The binder covered a patch of β-strands and neighboring loops on the copper chaperone PCu(A)C from Pseudomonadota. Methionines and an isoleucine lay among charged side chains on this surface, next to a loop rich in alanine and glycine.

Target sequence: MLRTLFLATAICLAAMTANAHDYKLGELTIQHPWARASAGMAGAGGAFFTIVNGGASDKLLKAEADVSKVVELHTHIKDGEVMRMRQVPDIDVAGGTETKLQPGGLHVMLIGLKAPLKEGQVFPLTLTFEKAGSVTVEVQVQGVASSQPSHGPAVQDKKQEMQHKGH

Starting binder, a 63-residue minibinder: MSARLRRRYERFKRRFIEKYGDRFIFDDPKEYLFYVIMNYPYEDPEFVQEAVDILLDIYDEEQ

Predicted structure:
């Protein structure tokens, strides 16, 4: 009798862990793939995740998703006071390390969204590695509590600095 | 990139700087468009949509 109650509890625990899966591809583990919800009809988005590489060095060559017209690998590099963002052909995934795709860094760029990404939506993203092959992960669209209006009038150091240097 | 598309991009950049100030000097139009797209999706989704449209037209010319 008591085992039946514990079995029901175990089922609930299994359901909770199923929602937090990592994605394995050989010696690679893809952790926590997520994207931000769209603001209205903005036609672009970003997807983010961590790649844990327990094996030899590899390269992420491509990301593919049907939610947008174009999917690219991008970097965001701080160069002194300048933030550079550009498409890259691949992302190095050094052996024995973590490689993070995160806001303000490396990321998957979704360009020309076919529909706005809604909080709670899940969409497939296929990642292709040079050595490990391909894996499809489910990206969770999350509502980002933080908006980007944090640049109030008192925080325009770049603008003020540029004006001083320009004159 | 065609002269027409370059002028469209330059008008976009001027309008963005008028609203938000001159924050960075980027040599490449794609880098500027990527910056707007990634940093302003909640603050100005209409500017972001225009940046996406210009970027897609740039890609179409590169084919």

All structures and effects on binding came from computation, and none was measured. Each candidate was made from, and compared with, the best design so far, called the parent. Edits always refer to binder residues.

## Candidate 1: Q49R

Q49, in the binder's third helix, hydrogen-bonded to the backbone of target G43. Replacing it with arginine was predicted to improve binding, and this became the parent. The pose shifted, and R49 hydrogen-bonded to the backbone of target M41 while resting against M41 and A42. Its longer side chain probably suited a loop that offered both exposed backbone and nonpolar surface.

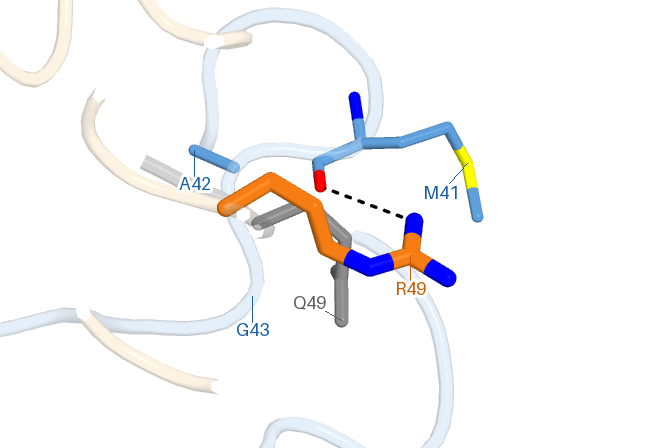
Q49R beside target M41, A42 and G43, with the old side chain gray, the new one orange and target residues blue. These views use one predicted model apiece and draw its polar contacts as dashes; the text goes by what most predictions agree on, which may be fewer bonds.

## Candidate 2: I25G, F34Y, P41L

Loop residue I25 made backbone hydrogen bonds with target E81 and M83. F34, in the second helix, lay against target H74, M85, R86 and M109, while loop residue P41 grazed target A39. Predicted affinity rose, and all three edits were kept.

G25 had no lasting contact, but L41 reached target A44. Y34 held most of the ring's contacts, traded target R86 for Q87 and hydrogen-bonded to E72. A hydroxyl meeting a carboxylate plausibly helped, though no edit was tested alone.

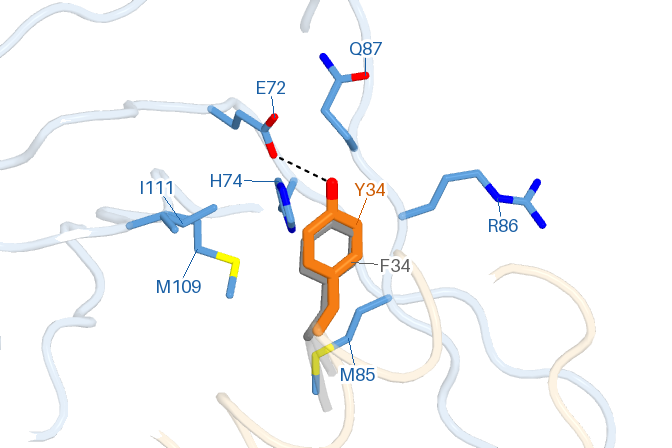
F34Y among target E72, H74, M85, R86, Q87 and M109.

## Candidate 3: V52N, Y59D

In the third helix, V52 touched target G43, and Y59 covered target V70, E72 and I111, hydrogen-bonding to E72. The candidate underperformed badly in silico and was discarded. No reliable complex emerged. Aspartate may have repelled target E72, and both edits removed nonpolar surface.

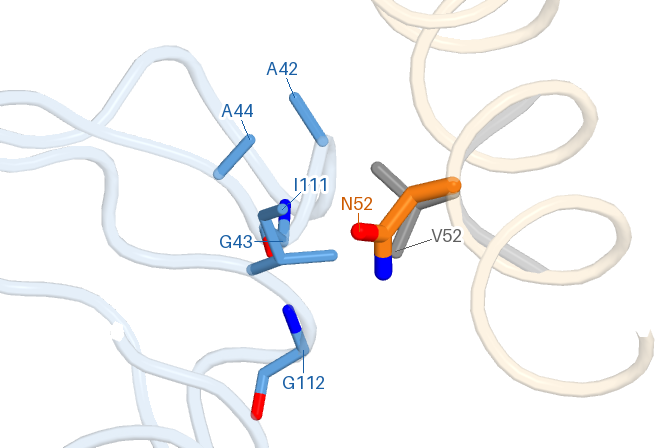
V52N, overlaid on the parent's pose, near target A42, G43 and A44.

## Candidate 4: Y34F, L41E, R49Q

Y34 hydrogen-bonded to target E72, L41 touched target A44, and R49 bonded to the backbone of target M41. Predicted affinity fell sharply, so the parent stayed. F34 lost target E72 and Q87, and Q49 only brushed the loop. E41 gained a bond to the backbone of target A39, which apparently could not offset those losses.

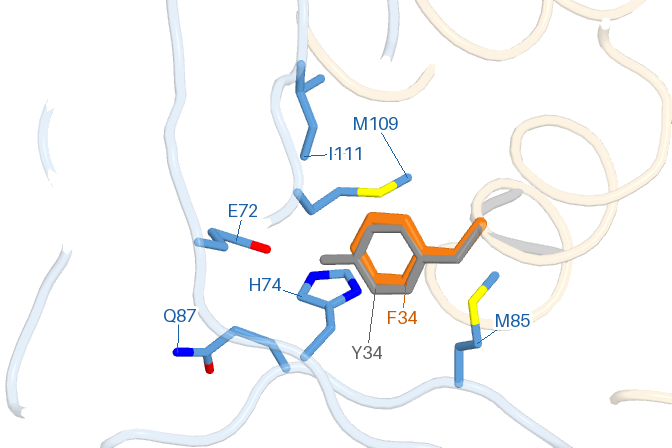
Y34F near target E72, H74, M85 and Q87, with the parent overlaid on the candidate's pose.

## Candidate 5: G25W, E31L

G25 had no regular partner, whereas E31, in the second helix, formed a salt bridge with target R86. The pair was predicted to impair binding severely and was dropped. The binder's placement was uncertain. Leucine could not pair with arginine's charge, but bulky tryptophan might also have disturbed the binder's loop.

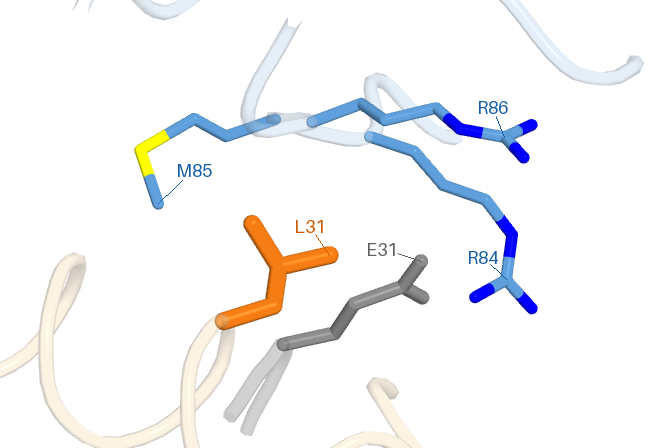
E31L beside target R84, M85 and R86.

## Candidate 6: F26V, E31L, I37V

F26 leaned on target R84, E31 paired with target R86, and I37 touched target M109. A large decrease in predicted affinity ruled this candidate out. In a shifted pose, both valines kept their partners, while L31 met target M85. The missing salt bridge was a likely cost, even though binder Y35 gained a bond to the backbone of target M85.

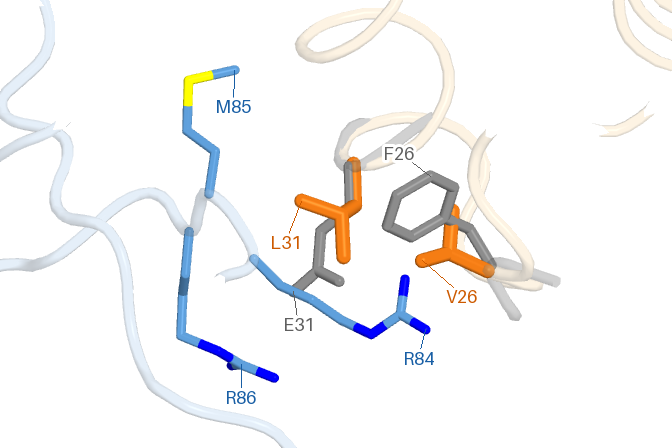
E31L and F26V near target R84, M85 and R86, with the parent overlaid on the candidate's pose.

## Candidate 7: E31I, L41V, L56R

E31 paired with target R86, L41 touched target A44, and L56, in the third helix, sat against target K69, V70 and I111. This combination fared far worse in silico and was rejected. No trustworthy pose was found. Besides removing the salt bridge, the edits put a positive charge at a largely nonpolar site near target K69, which may have added to the loss.

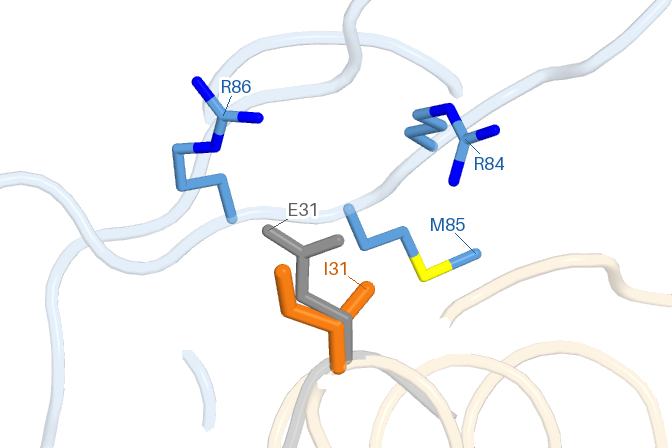
E31I, overlaid on the parent's pose, near target R84, M85 and R86.

## Candidate 8: L41I, Y42V, R49H

L41 touched target A44, and R49 bonded to the backbone of target M41. Binder Y42 hydrogen-bonded to the backbone of target A37 and contacted A39 and V144. Predicted affinity dropped steeply, leaving the parent in place.

I41 moved to target A42 and H49 preserved the backbone bond, but V42 retained only target V144. Losing tyrosine's reach and hydroxyl seemed the likeliest cause.

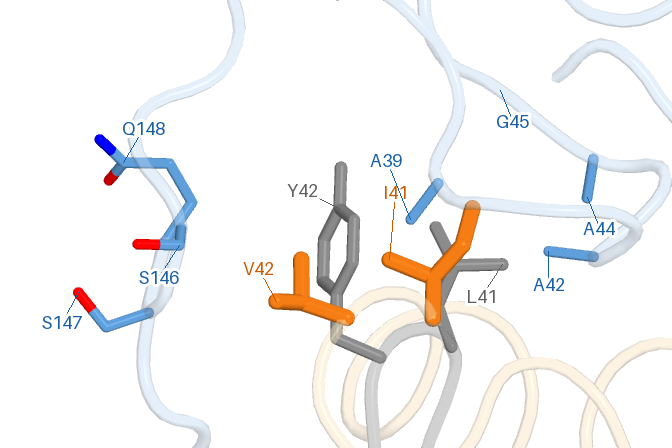
Y42V and L41I near target A39, A42, A44 and G45.

## Candidate 9: E31F, L56I

E31 supplied the salt bridge to target R86, and L56 contacted target K69, V70 and I111. The edits were predicted to impair binding greatly and were not kept. F31 still lay against target R86, and I56 exchanged target V70 for G112. Binder Y34 lost target M85, and Y59 lost target I111. An aromatic ring may have been a poor substitute for the charge pair, or branched isoleucine may have unsettled nearby packing.

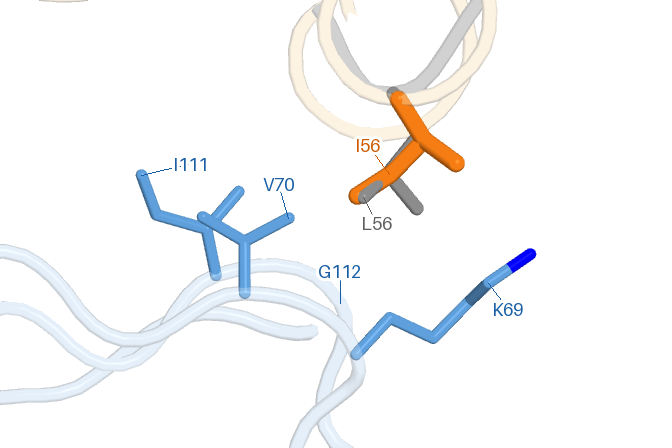
L56I beside target K69, V70, I111 and G112.

## Candidate 10: F24N, E31F, M38I

F24 touched target V82, E31 paired with target R86, and M38, in the second helix, lay on target M85 and M109. The candidate underperformed in silico and was set aside.

The pose shifted, with N24 hydrogen-bonding to target R84, F31 resting on R86, and I38 contacting target M83 and M85. Binder positions 34, 37 and 38 all lost target M109, which probably mattered alongside the broken salt bridge.

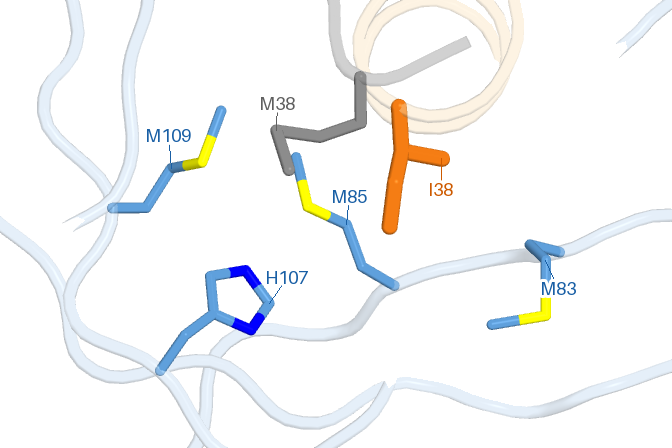
M38I among target M83, M85, H107 and M109.

## Candidate 11: Y59K

Y59 covered target V70 and I111 and both touched and hydrogen-bonded to E72. With lysine here, predicted affinity was essentially unchanged, and the parent was retained. K59 formed a salt bridge with target E72, which apparently made up for the ring's lost packing.

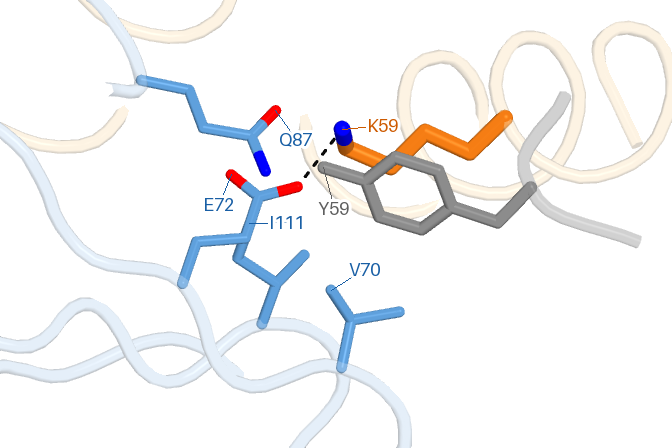
Y59K near target V70, E72, Q87 and I111.

## Candidate 12: E31I, R49E, L56V

E31 paired with target R86, R49 bonded to the backbone of target M41, and L56 contacted target K69, V70 and I111. Predicted affinity decreased drastically, and none of the edits survived. The complex could not be modelled with confidence. Losing a salt bridge, a hydrogen-bond donor and some nonpolar bulk together could account for this.

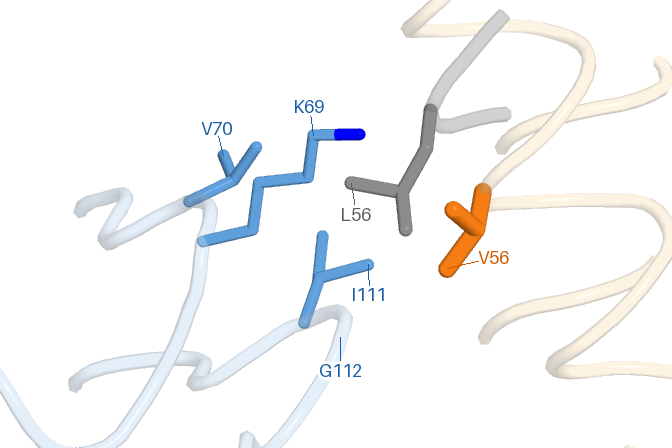
L56V beside target K69, V70, I111 and G112.

## Candidate 13: Y34F, L41M, V48L

Y34 bonded to target E72 amid H74, M85, Q87 and M109, while L41 and V48 touched target A44 and A42, respectively. Although chemically conservative, these edits were predicted to impair binding heavily and were abandoned. No dependable pose resulted. The missing hydroxyl was a suspect, as in candidate 4, but L48 might also have crowded the target's loop.

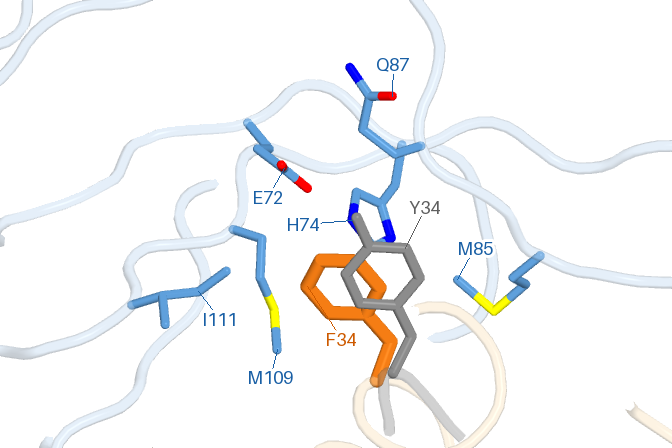
Y34F among target E72, H74, M85, Q87 and M109.

## Candidate 14: Y59N

Y59 combined a hydrogen bond to target E72 with packing against V70, E72 and I111. Asparagine lowered the predicted affinity, so tyrosine stayed. N59 kept only the hydrogen bond. Together with Y59K, this suggested that a salt bridge could compensate for the ring, whereas a neutral hydrogen bond could not.

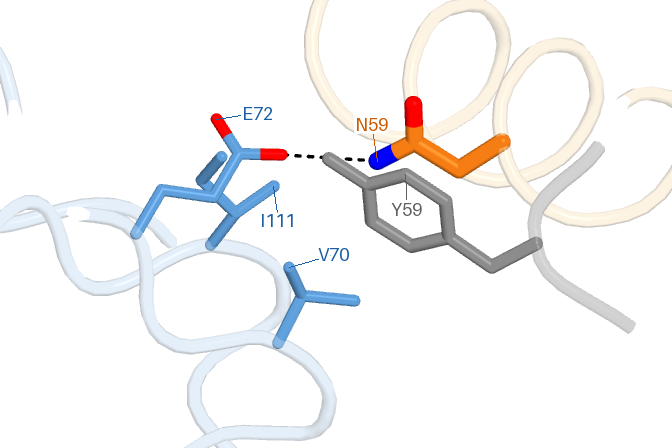
Y59N near target V70, E72 and I111.

## Candidate 15: F26T, Y35S

F26 rested on target R84, and Y35, in the second helix, made only glancing contact with target M85. The candidate outperformed the parent in silico and replaced it. T26 kept target R84, S35 hydrogen-bonded to the backbone of target M85, and binder E31 added packing against target R86. Smaller polar side chains may have let the binder settle closer to this strand, though their separate effects were unknown.

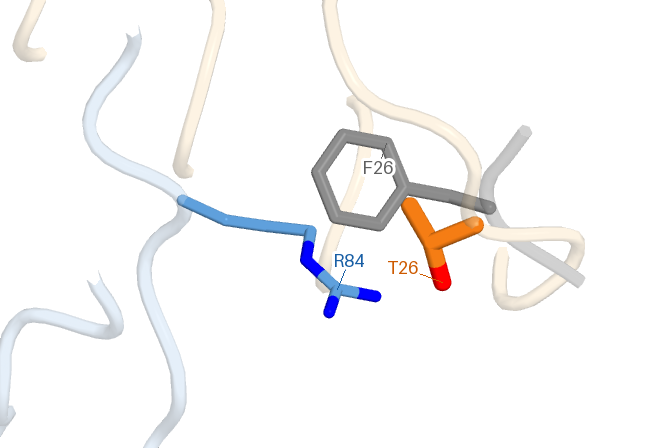
F26T beside target R84, with the parent overlaid on the candidate's pose.

## Candidate 16: D22E, S35E, R49K

D22 had no steady partner, while S35 and R49 bonded to the backbones of target M85 and M41, respectively. Predicted affinity fell a long way, and the edits were dropped.

E22 remained unengaged, and E35 kept the backbone bond while touching target R84. Binder E31 gained a salt bridge to R84 as T26 lost contact with it. K49 touched target A42 but made no bond to M41. That lost bond, or the rearrangement around R84, may have been responsible.

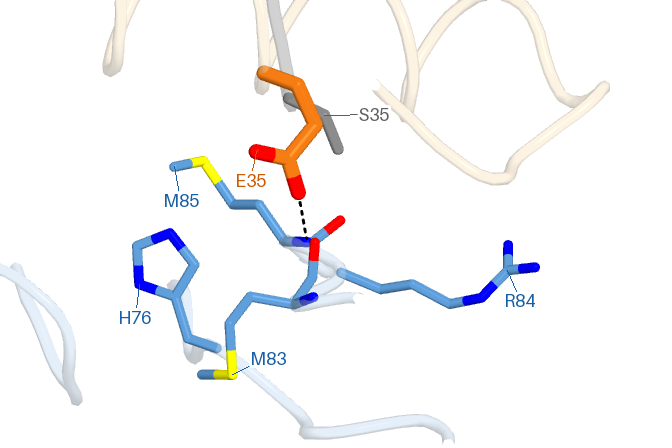
S35E near target H76, M83, R84 and M85.

## Candidate 17: K13R, V48A, A51G

K13, in the first helix, and A51, in the third, had no persistent target contacts, while V48 touched target A42. Predicted affinity increased, making this the new parent. R13 and G51 remained unengaged, and A48 only skimmed target A42. Binder M38 gained target G45, while Y59 stopped packing against target E72 but kept its hydrogen bond. Less bulk may have eased the fit, but the contacts did not clearly explain the gain.

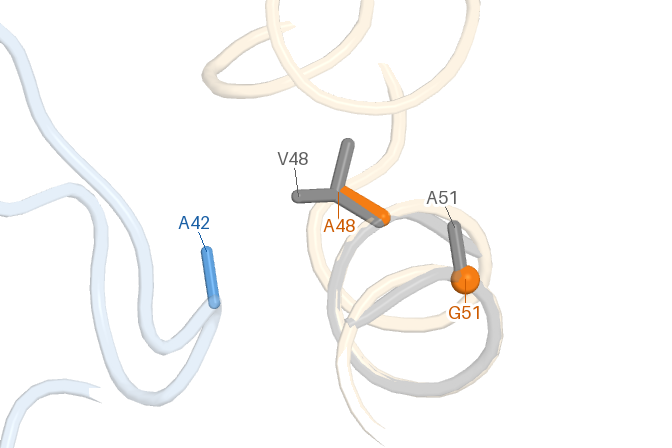
V48A and A51G near target A42.

## Candidate 18: R23I, F24M, L41K

R23 grazed target V82, F24 lay on target R84, and L41 contacted target A42 and A44. The edits were predicted to impair binding and were not adopted. I23 and M24 both met target V82, but K41 only brushed the target's loop. Binder I37 lost target M109, and V52 lost target G43. Lysine probably suited this uncharged loop less well than leucine.

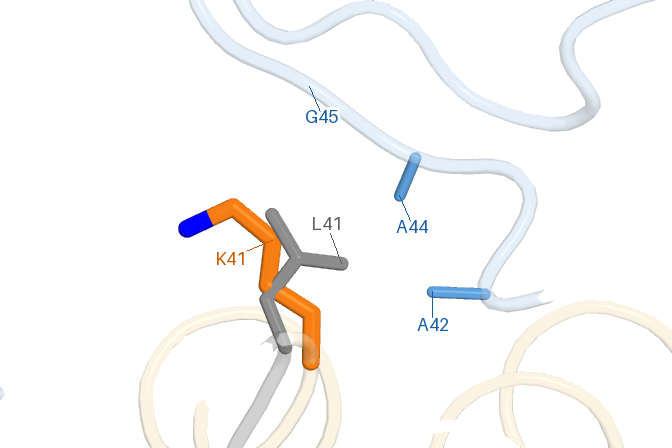
L41K beside target A42, A44 and G45.

## What the predictions favored

Candidate 17 was the best design overall, with a confidently modelled interface and predicted binding far better than the start's. It carried K13R, I25G, F26T, F34Y, Y35S, P41L, V48A, Q49R and A51G.

Final sequence: MSARLRRRYERFRRRFIEKYGDRFGTDDPKEYLYSVIMNYLYEDPEFAREGVDILLDIYDEEQ

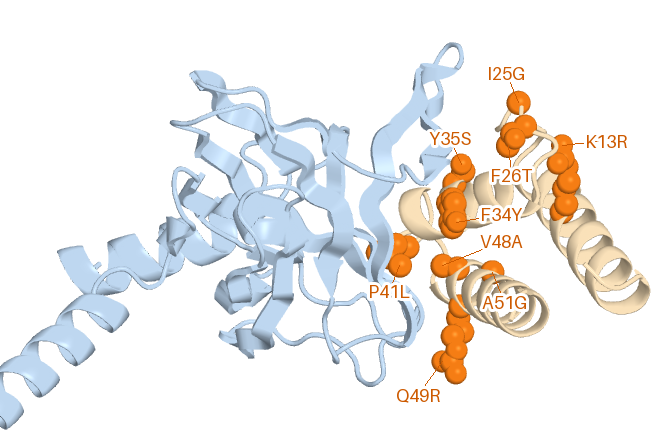
The final complex, with the target pale blue, the binder pale orange and side chains that differ from the start as orange spheres.

Along the target's strands, the predictions favored nonpolar packing bordered by polar anchors. Binder Y34, I37 and M38 covered target M109, with Y34 and M38 also on M85, while L55, L56 and Y59 covered target I111. Target E72 was best served by tyrosine at binder position 34 and by tyrosine or, as tested on one parent, lysine at 59. Binder E31 paired with target R86, and the small polar side chains S35 and N39 bonded to the backbones of target M85 and M83.

At the target's alanine- and glycine-rich loop, the predictions favored long hydrogen-bond donors, with binder Y42 reaching the backbone of target A37 and R49 that of M41. Nonpolar L41 and V52 lay against this loop, with small residues at binder positions 48 and 51.

The predictions argued against hydrophobic replacements for binder E31, removing the hydroxyl of Y34, shortening Y42, placing a charge at 41, and short polar or acidic residues at 59. Only Q49R, Y59K and Y59N were tested alone, so the remaining preferences were inferred from combined edits and modelled contacts.